# A nanobody interface with a DUF5666 domain-containing protein

Target, a DUF5666 domain-containing protein: MSLPNLDRLVATKGTKLVNDTTEVTATIAGIFVLEDTVFTSIKVSGTDAKSTYITTPATAIKAGALITGQGVLFSGVKLTSGSVNLILG

Starting nanobody, numbered sequentially along its chain: EVQLVESGGRLVRTGGSLRLSCAASGFTSSIIAMGWFRQAPGKEREVVAAIDYLLGRTWHADSVKGRFTISRDNAKNTVYLQMNSLKPEDTAVYYCAAYAYVMETWGLKEYWGQGTQVTVSS

In silico complex, binder last:
Amino acid sequence: MSLPNLDRLVATKGTKLVNDTTEVTATIAGIFVLEDTVFTSIKVSGTDAKSTYITTPATAIKAGALITGQGVLFSGVKLTSGSVNLILG
Amino acid sequence: EVQLVESGGRLVRTGGSLRLSCAASGFTSSIIAMGWFRQAPGKEREVVAAIDYLLGRTWHADSVKGRFTISRDNAKNTVYLQMNSLKPEDTAVYYCAAYAYVMETWGLKEYWGQGTQVTVSS
């Protein structure tokens, strides 16, 4: 059972699994980390802003983390390793 | 697993104000939206207000616009419903709900609190 208006706010565009190193260009509302993941980039308006959203960018982000733009949509993501599920906006 | 506990419901007079709280515990980092629903006796449950945790957008039902405001406190994983200018027709059990990502299924799931009673007297 889904929440009608919460569904519309959050999941209207669906999700996308990313489990390789290919860059994904999309409108991204959040990034849910599925396994320990190292990011190559997290873009905002086409420019890498990874260090703004990850305080320790040299190490893997643990599974279970949710990365958000805090009111800003991401425009792309690329992994060095790991897997994430993108919540599309 | 996410657990939700509502509080703050009580008897208030028409025109009064009340703030409901919903405390989330467990795997709360996976919550992507929360909302308030209400159900009066003999009526179907209806959505009152919602907040999107990803973008911070809020929504309020037309019946409560200008009177109720949803908000959150990220530090405590708590969502509030500020209820002003209360009317007898606002009498209901108010439920907190969350929409959260479940790691084990790679999917989204709804979680519900037990409800808190709000009664507005004339």

All structures and binding outcomes described here were predicted by a model rather than measured.

## The three binding loops

The first design changed the binder's isoleucine 32 to methionine, tryptophan 106 to isoleucine and leucine 108 to tyrosine, which together seemed unfavorable to predicted binding. Ile32 had rested on target Val10 and Trp106 on target Leu17 and Leu34, while Leu108 had no steady partner. The variant could not be placed reliably, leaving the cause unresolved. The starting sequence remained the parent, the best design so far.

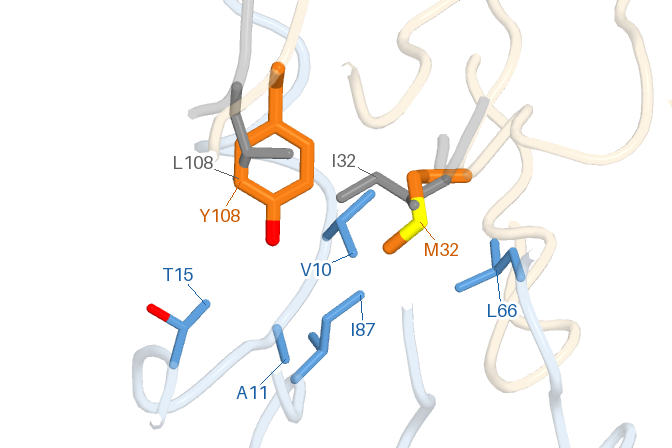
Isoleucine 32 to methionine and leucine 108 to tyrosine near target Val10, Ala11 and Ile87, with old side chains gray, new ones orange and target residues blue. Each close-up shows one of several predicted models, with close polar atoms joined by dashes; the description keeps to bonds found in a majority of the models.

Changing leucine 55 to arginine, glycine 56 to leucine and tyrosine 99 to phenylalanine was computed to be highly favorable. Position 55 traded packing on target Leu73 for a hydrogen bond to the backbone of target Val10. Leu56 reached target Gln70 and Gly71, and Phe99 added target Val10 to the tyrosine's partners, Leu6 and Asp7. No substitution could be credited alone, and all three entered the parent.

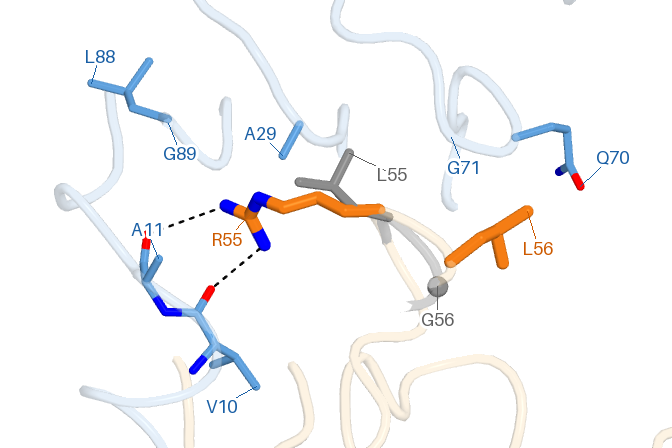
Leucine 55 to arginine and glycine 56 to leucine near target Val10, Gln70 and Gly71.

## CDR2 and the surface around target Val10

With alanine 33 changed to glycine, arginine 55 to phenylalanine and leucine 108 to serine, modelled binding was far weaker than the parent's. Glycine removed a methyl group beside target Val10, and phenylalanine's ring could not replace arginine's hydrogen bond; Leu108 had only grazed target Thr12. Without a dependable pose, these explanations remained tentative.

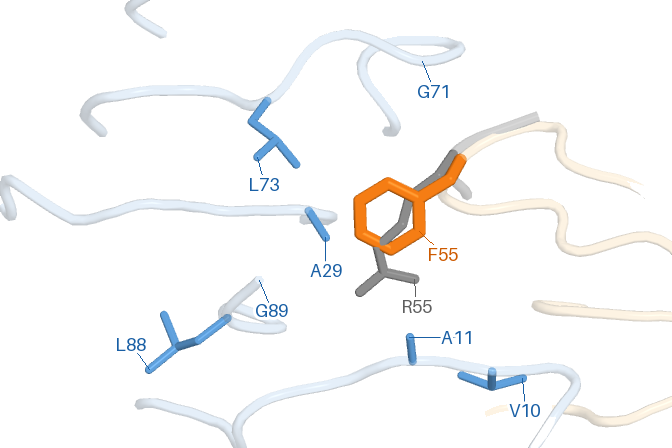
Arginine 55 to phenylalanine near target Val10, Ala29 and Leu73.

A design changing only arginine 55 to methionine fell far short of the parent in predicted binding. Methionine lay against target Leu73 instead of bonding to the Val10 backbone, and binder Phe99 also lost target Val10. The site apparently valued a hydrogen-bond donor, able to reach backbone carbonyls, above nonpolar packing.

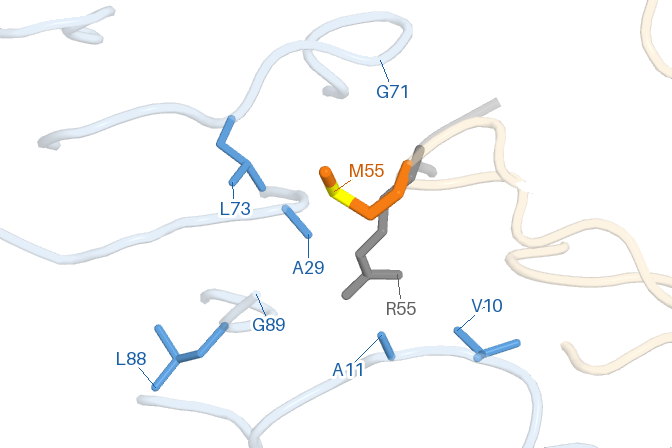
Arginine 55 to methionine near target Val10 and Leu73.

On changing aspartate 52 to leucine, arginine 55 to methionine and tryptophan 106 to glutamine, predicted affinity dropped sharply. Asp52 and Arg55 had both engaged target Val10, while Trp106 had covered target Leu17 and Leu34. No reliable pose emerged, and since Met55 was costly alone, the other substitutions could not be judged.

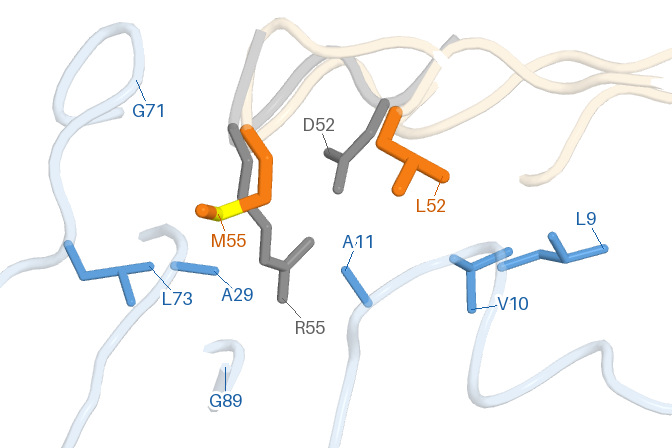
Arginine 55 to methionine and aspartate 52 to leucine near target Leu9, Val10 and Leu73.

Were leucine 56 changed to glycine and glutamate 104 to arginine, recognition was expected to deteriorate greatly. Glycine gave up the packing on target Gln70 and merely brushed Gly71, a loss that new contacts elsewhere did not offset. Position 104 made no steady contact either way, so the missing leucine was the likelier cause, though the charge reversal could not be excluded.

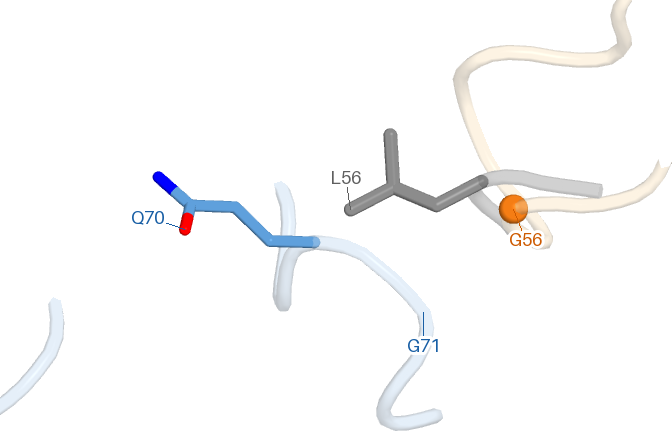
Leucine 56 to glycine beside target Gln70 and Gly71.

Changing leucine 54 to tyrosine in the parent appeared strongly unfavorable to computed binding. Leucine had fitted against target Ala29 and Ile87. The larger, hydroxyl-bearing ring may have crowded this nonpolar patch, but the complex was too uncertain to confirm it.

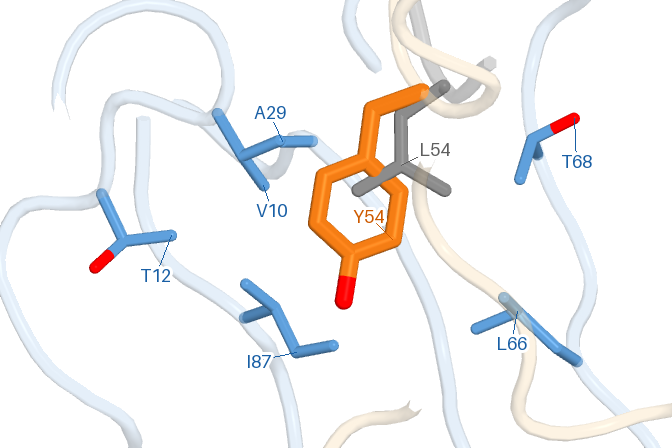
Leucine 54 to tyrosine near target Ala29, Leu66 and Ile87.

## CDR3 at the target's helix and Leu34

Changing phenylalanine 99 to leucine and methionine 103 to leucine was predicted to be favorable, and both were carried forward. Leu99 kept target Leu6 and Asp7 but lost Val10. Leu103 kept target Leu34 and Ala63 and exchanged Phe32 for Gly64, its branched shape perhaps fitting better than flexible methionine. Binder Arg55 also gained a hydrogen bond to the backbone of target Gly89.

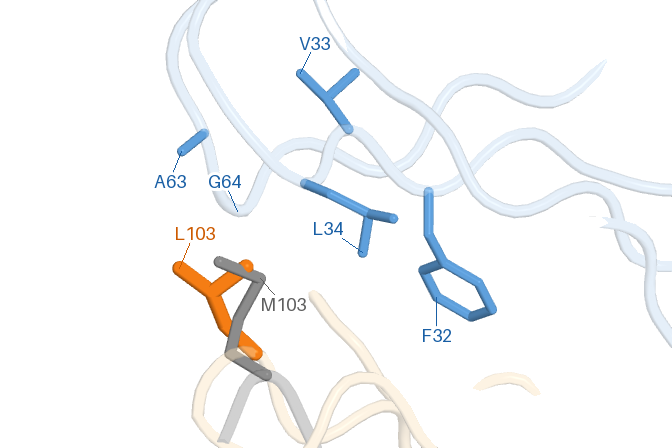
Methionine 103 to leucine near target Phe32, Leu34, Ala63 and Gly64.

Returning leucine 99 to phenylalanine left modelled binding about level with the parent, which was retained. The pose shifted: the ring met target Leu6, Leu9 and Val10, while binder Arg55 lost its bond to Val10. Because undoing this substitution cost so little, the preceding gain probably belonged to Leu103.

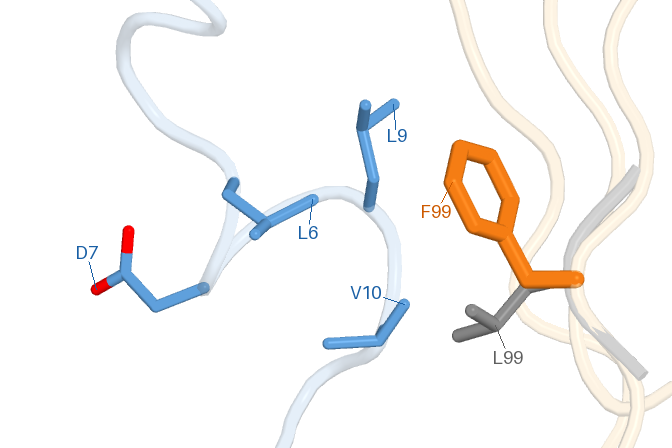
Leucine 99 to phenylalanine near target Leu6, Asp7, Leu9 and Val10.

A binder with glycine 35 changed to leucine and leucine 103 to tyrosine was predicted to underperform the parent by a wide margin. Leu35 met target Leu6 and Leu9, where glycine had made little contact. Tyr103 exchanged target Ala63 for Phe32 and hydrogen-bonded to the Leu34 backbone. These richer contacts did not explain the decline, although the added bulk may have strained the fit.

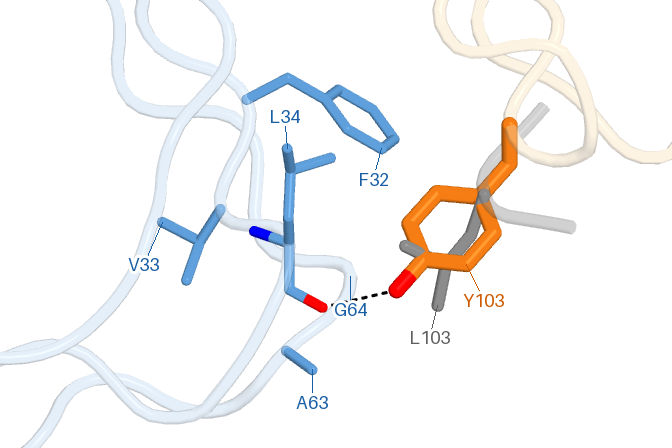
Leucine 103 to tyrosine near target Phe32, Leu34 and Gly64.

## Polar contacts with the target backbone

When arginine 55 was changed to tyrosine and tyrosine 101 to isoleucine, predicted affinity fell steeply. Arg55 had bonded to the backbones of target Val10, Leu88 and Gly89, whereas Tyr55 simply leaned on target Ala29 and Leu73. Ile101 lost the ring's contacts with target Phe32 and Leu34 and scarcely reached Ile87. Either loss could have mattered.

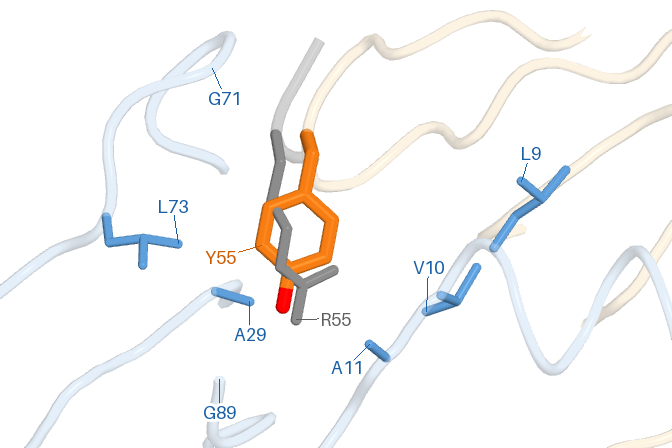
Arginine 55 to tyrosine near target Val10, Ala29, Leu73 and Gly89.

With arginine 55 changed to threonine, leucine 56 to threonine and glutamate 110 to leucine, recognition was expected to worsen greatly. The threonines seemed too short, as Thr55 made none of arginine's hydrogen bonds and Thr56 lost target Gln70 and Gly71. Leu110 still touched target Leu6, but lost both the hydrogen bond to its backbone and the contact with target Asn5.

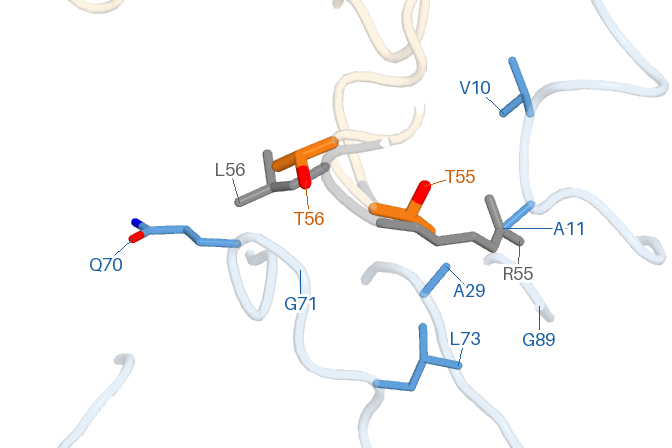
Arginine 55 and leucine 56, each to threonine, near target Val10, Gln70 and Gly71.

On its own, changing glutamate 110 to leucine seemed unfavorable to modelled binding. Glutamate had lain against target Asn5 and Leu6 and bonded to the Leu6 backbone; leucine made no steady contact. A carboxylate can accept hydrogen bonds from exposed amides at the start of a helix, which plausibly explained the preference.

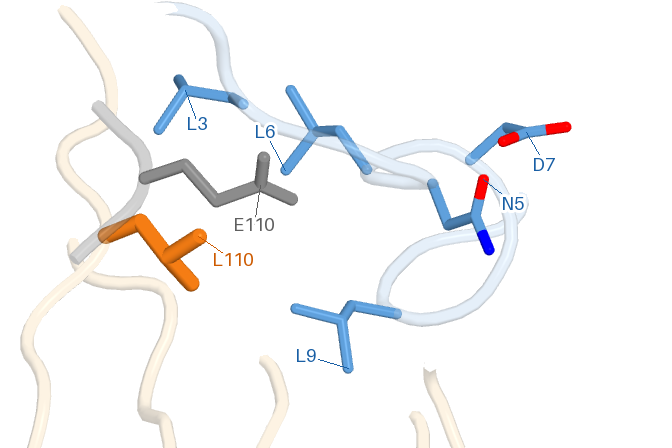
Glutamate 110 to leucine near target Asn5 and Leu6.

## CDR1 and the later part of CDR3

Changing leucine 108 to proline was computed to be favorable, and this design became the parent. Leucine had skimmed target Ala11, and proline only skimmed target Asp7. Elsewhere, binder Val47 gained target Leu9 and binder Tyr101 gained target Ile87, while other contacts lapsed. Direct contact explained little; proline may instead have restrained the loop in a useful shape.

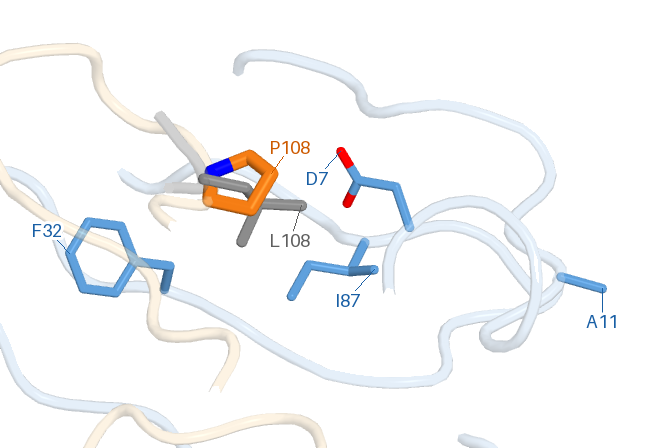
Leucine 108 to proline near target Asp7 and Ala11.

For a design changing isoleucine 32 to arginine, aspartate 52 to proline and proline 108 to leucine, predicted binding was far below the parent's. Ile32 had sat loosely by target Leu66 and Ile87, an unpromising place for a charge, and Asp52 had rested on target Val10. The helpful Pro108 was also gone, but no trustworthy pose was available to suggest which change mattered most.

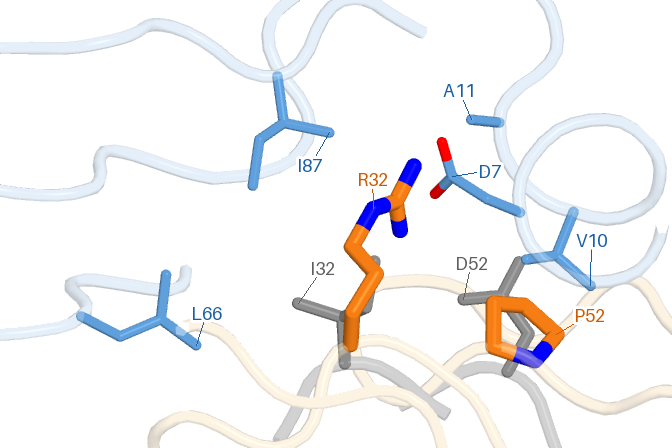
Isoleucine 32 to arginine and aspartate 52 to proline near target Val10, Leu66 and Ile87.

The binder with serine 30 changed to glycine, arginine 55 to leucine and tryptophan 106 to leucine trailed far behind the parent in computed binding. Position 30 stayed marginal, and Leu106 lost target Leu17. Leu55 settled on target Ala29 and Leu73, where this parent's arginine made only light contacts. Binder Glu110 also lost its hold on the target helix, so several causes were possible.

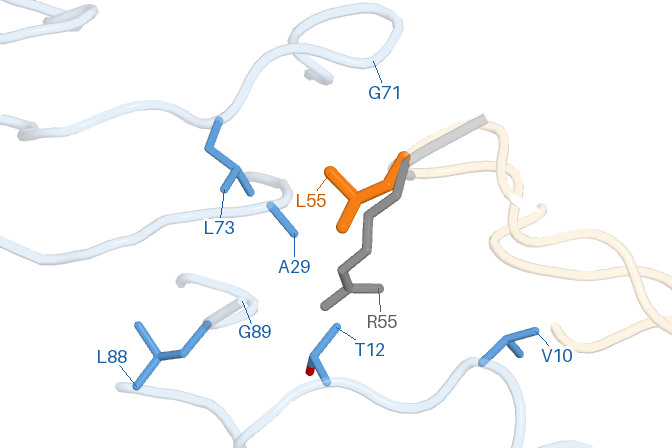
Arginine 55 to leucine near target Val10, Ala29 and Leu73.

After changing leucine 56 to aspartate and tryptophan 106 to leucine, predicted affinity went down. Asp56 lost target Gln70 and hardly met Gly71. Leu106 kept target Leu34 and its own backbone's hydrogen bond to target Asn85, but again missed Leu17. Both substitutions reduced nonpolar surface, a likely shared cost.

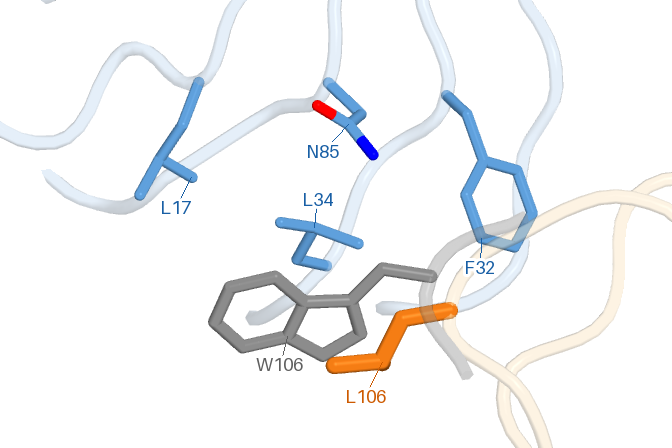
Tryptophan 106 to leucine near target Leu17, Leu34 and Asn85.

## The nonpolar contacts of CDR3

Changing leucine 99 to phenylalanine, now alongside Pro108, was expected to improve recognition, and the substitution was kept. Leucine had contacted target Leu6 and Asp7, whereas the ring spanned target Asn5, Leu6 and Leu9, although binder Glu110 lost its bond to the Leu6 backbone. The same substitution had been neutral with Leu108, suggesting that proline altered how the ring met the helix.

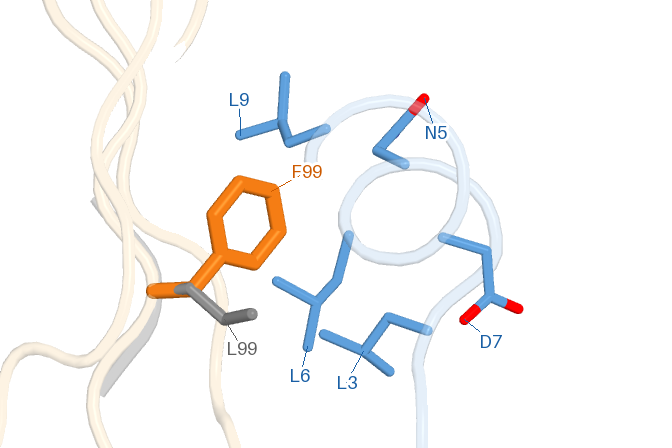
Leucine 99 to phenylalanine near target Asn5, Leu6 and Leu9.

Changing leucine 103 to arginine in this parent seemed strongly unfavorable to predicted binding. Arginine kept target Ala63 and Gly64 but lost Phe32 and Leu34, and binder Trp106 lost target Leu17 and its bond to Asn85. A charge at this nonpolar patch probably unsettled the neighboring stretch of loop.

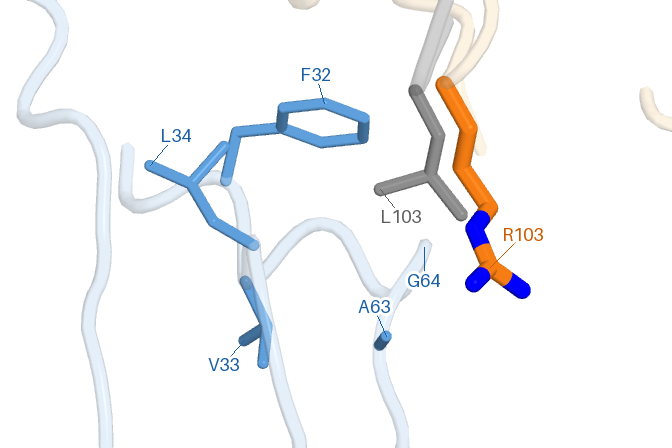
Leucine 103 to arginine near target Phe32, Leu34, Ala63 and Gly64.

## The whole interface

The best design combined Arg55, Leu56, Phe99, Leu103 and Pro108, and ranked far above the start in predicted binding, with a confidently modelled interface.

Its sequence: EVQLVESGGRLVRTGGSLRLSCAASGFTSSIIAMGWFRQAPGKEREVVAAIDYLRLRTWHADSVKGRFTISRDNAKNTVYLQMNSLKPEDTAVYYCAAFAYVLETWGPKEYWGQGTQVTVSS

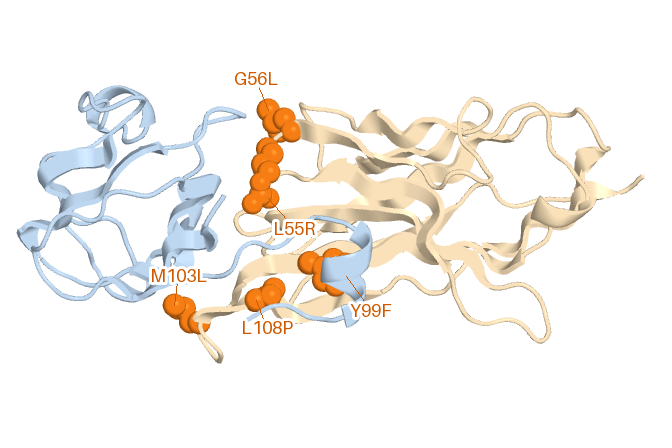
The final complex, with the target pale blue, the binder pale orange and side chains differing from the start as orange spheres.

In CDR2, the predictions favored a long hydrogen-bond donor between two leucines. Arg55 reached the target backbone, at Leu88 in the best design, while Leu54 covered target Ala29 and Ile87 and Leu56 covered target Gln70 and Gly71.

In CDR3, they favored phenylalanine at 99 against the target helix, given proline at 108, and glutamate at 110, which ended up hydrogen-bonded to target Asn5. Aromatic Tyr101 and Trp106, with branched Leu103, covered the target's nonpolar patch of Leu17, Phe32, Leu34 and Ile87. Binder framework residues Phe37, Val47 and Trp112 also met the helix but were never varied.

The predictions disfavored tyrosine at 54, methionine at 55, arginine at 103 and leucine at 110. Other replacements of Arg55, and smaller side chains at 56, 101 or 106, also fared poorly, though only tested in combinations. Overall, they favored matching shape and polarity at each site over simply adding contacts.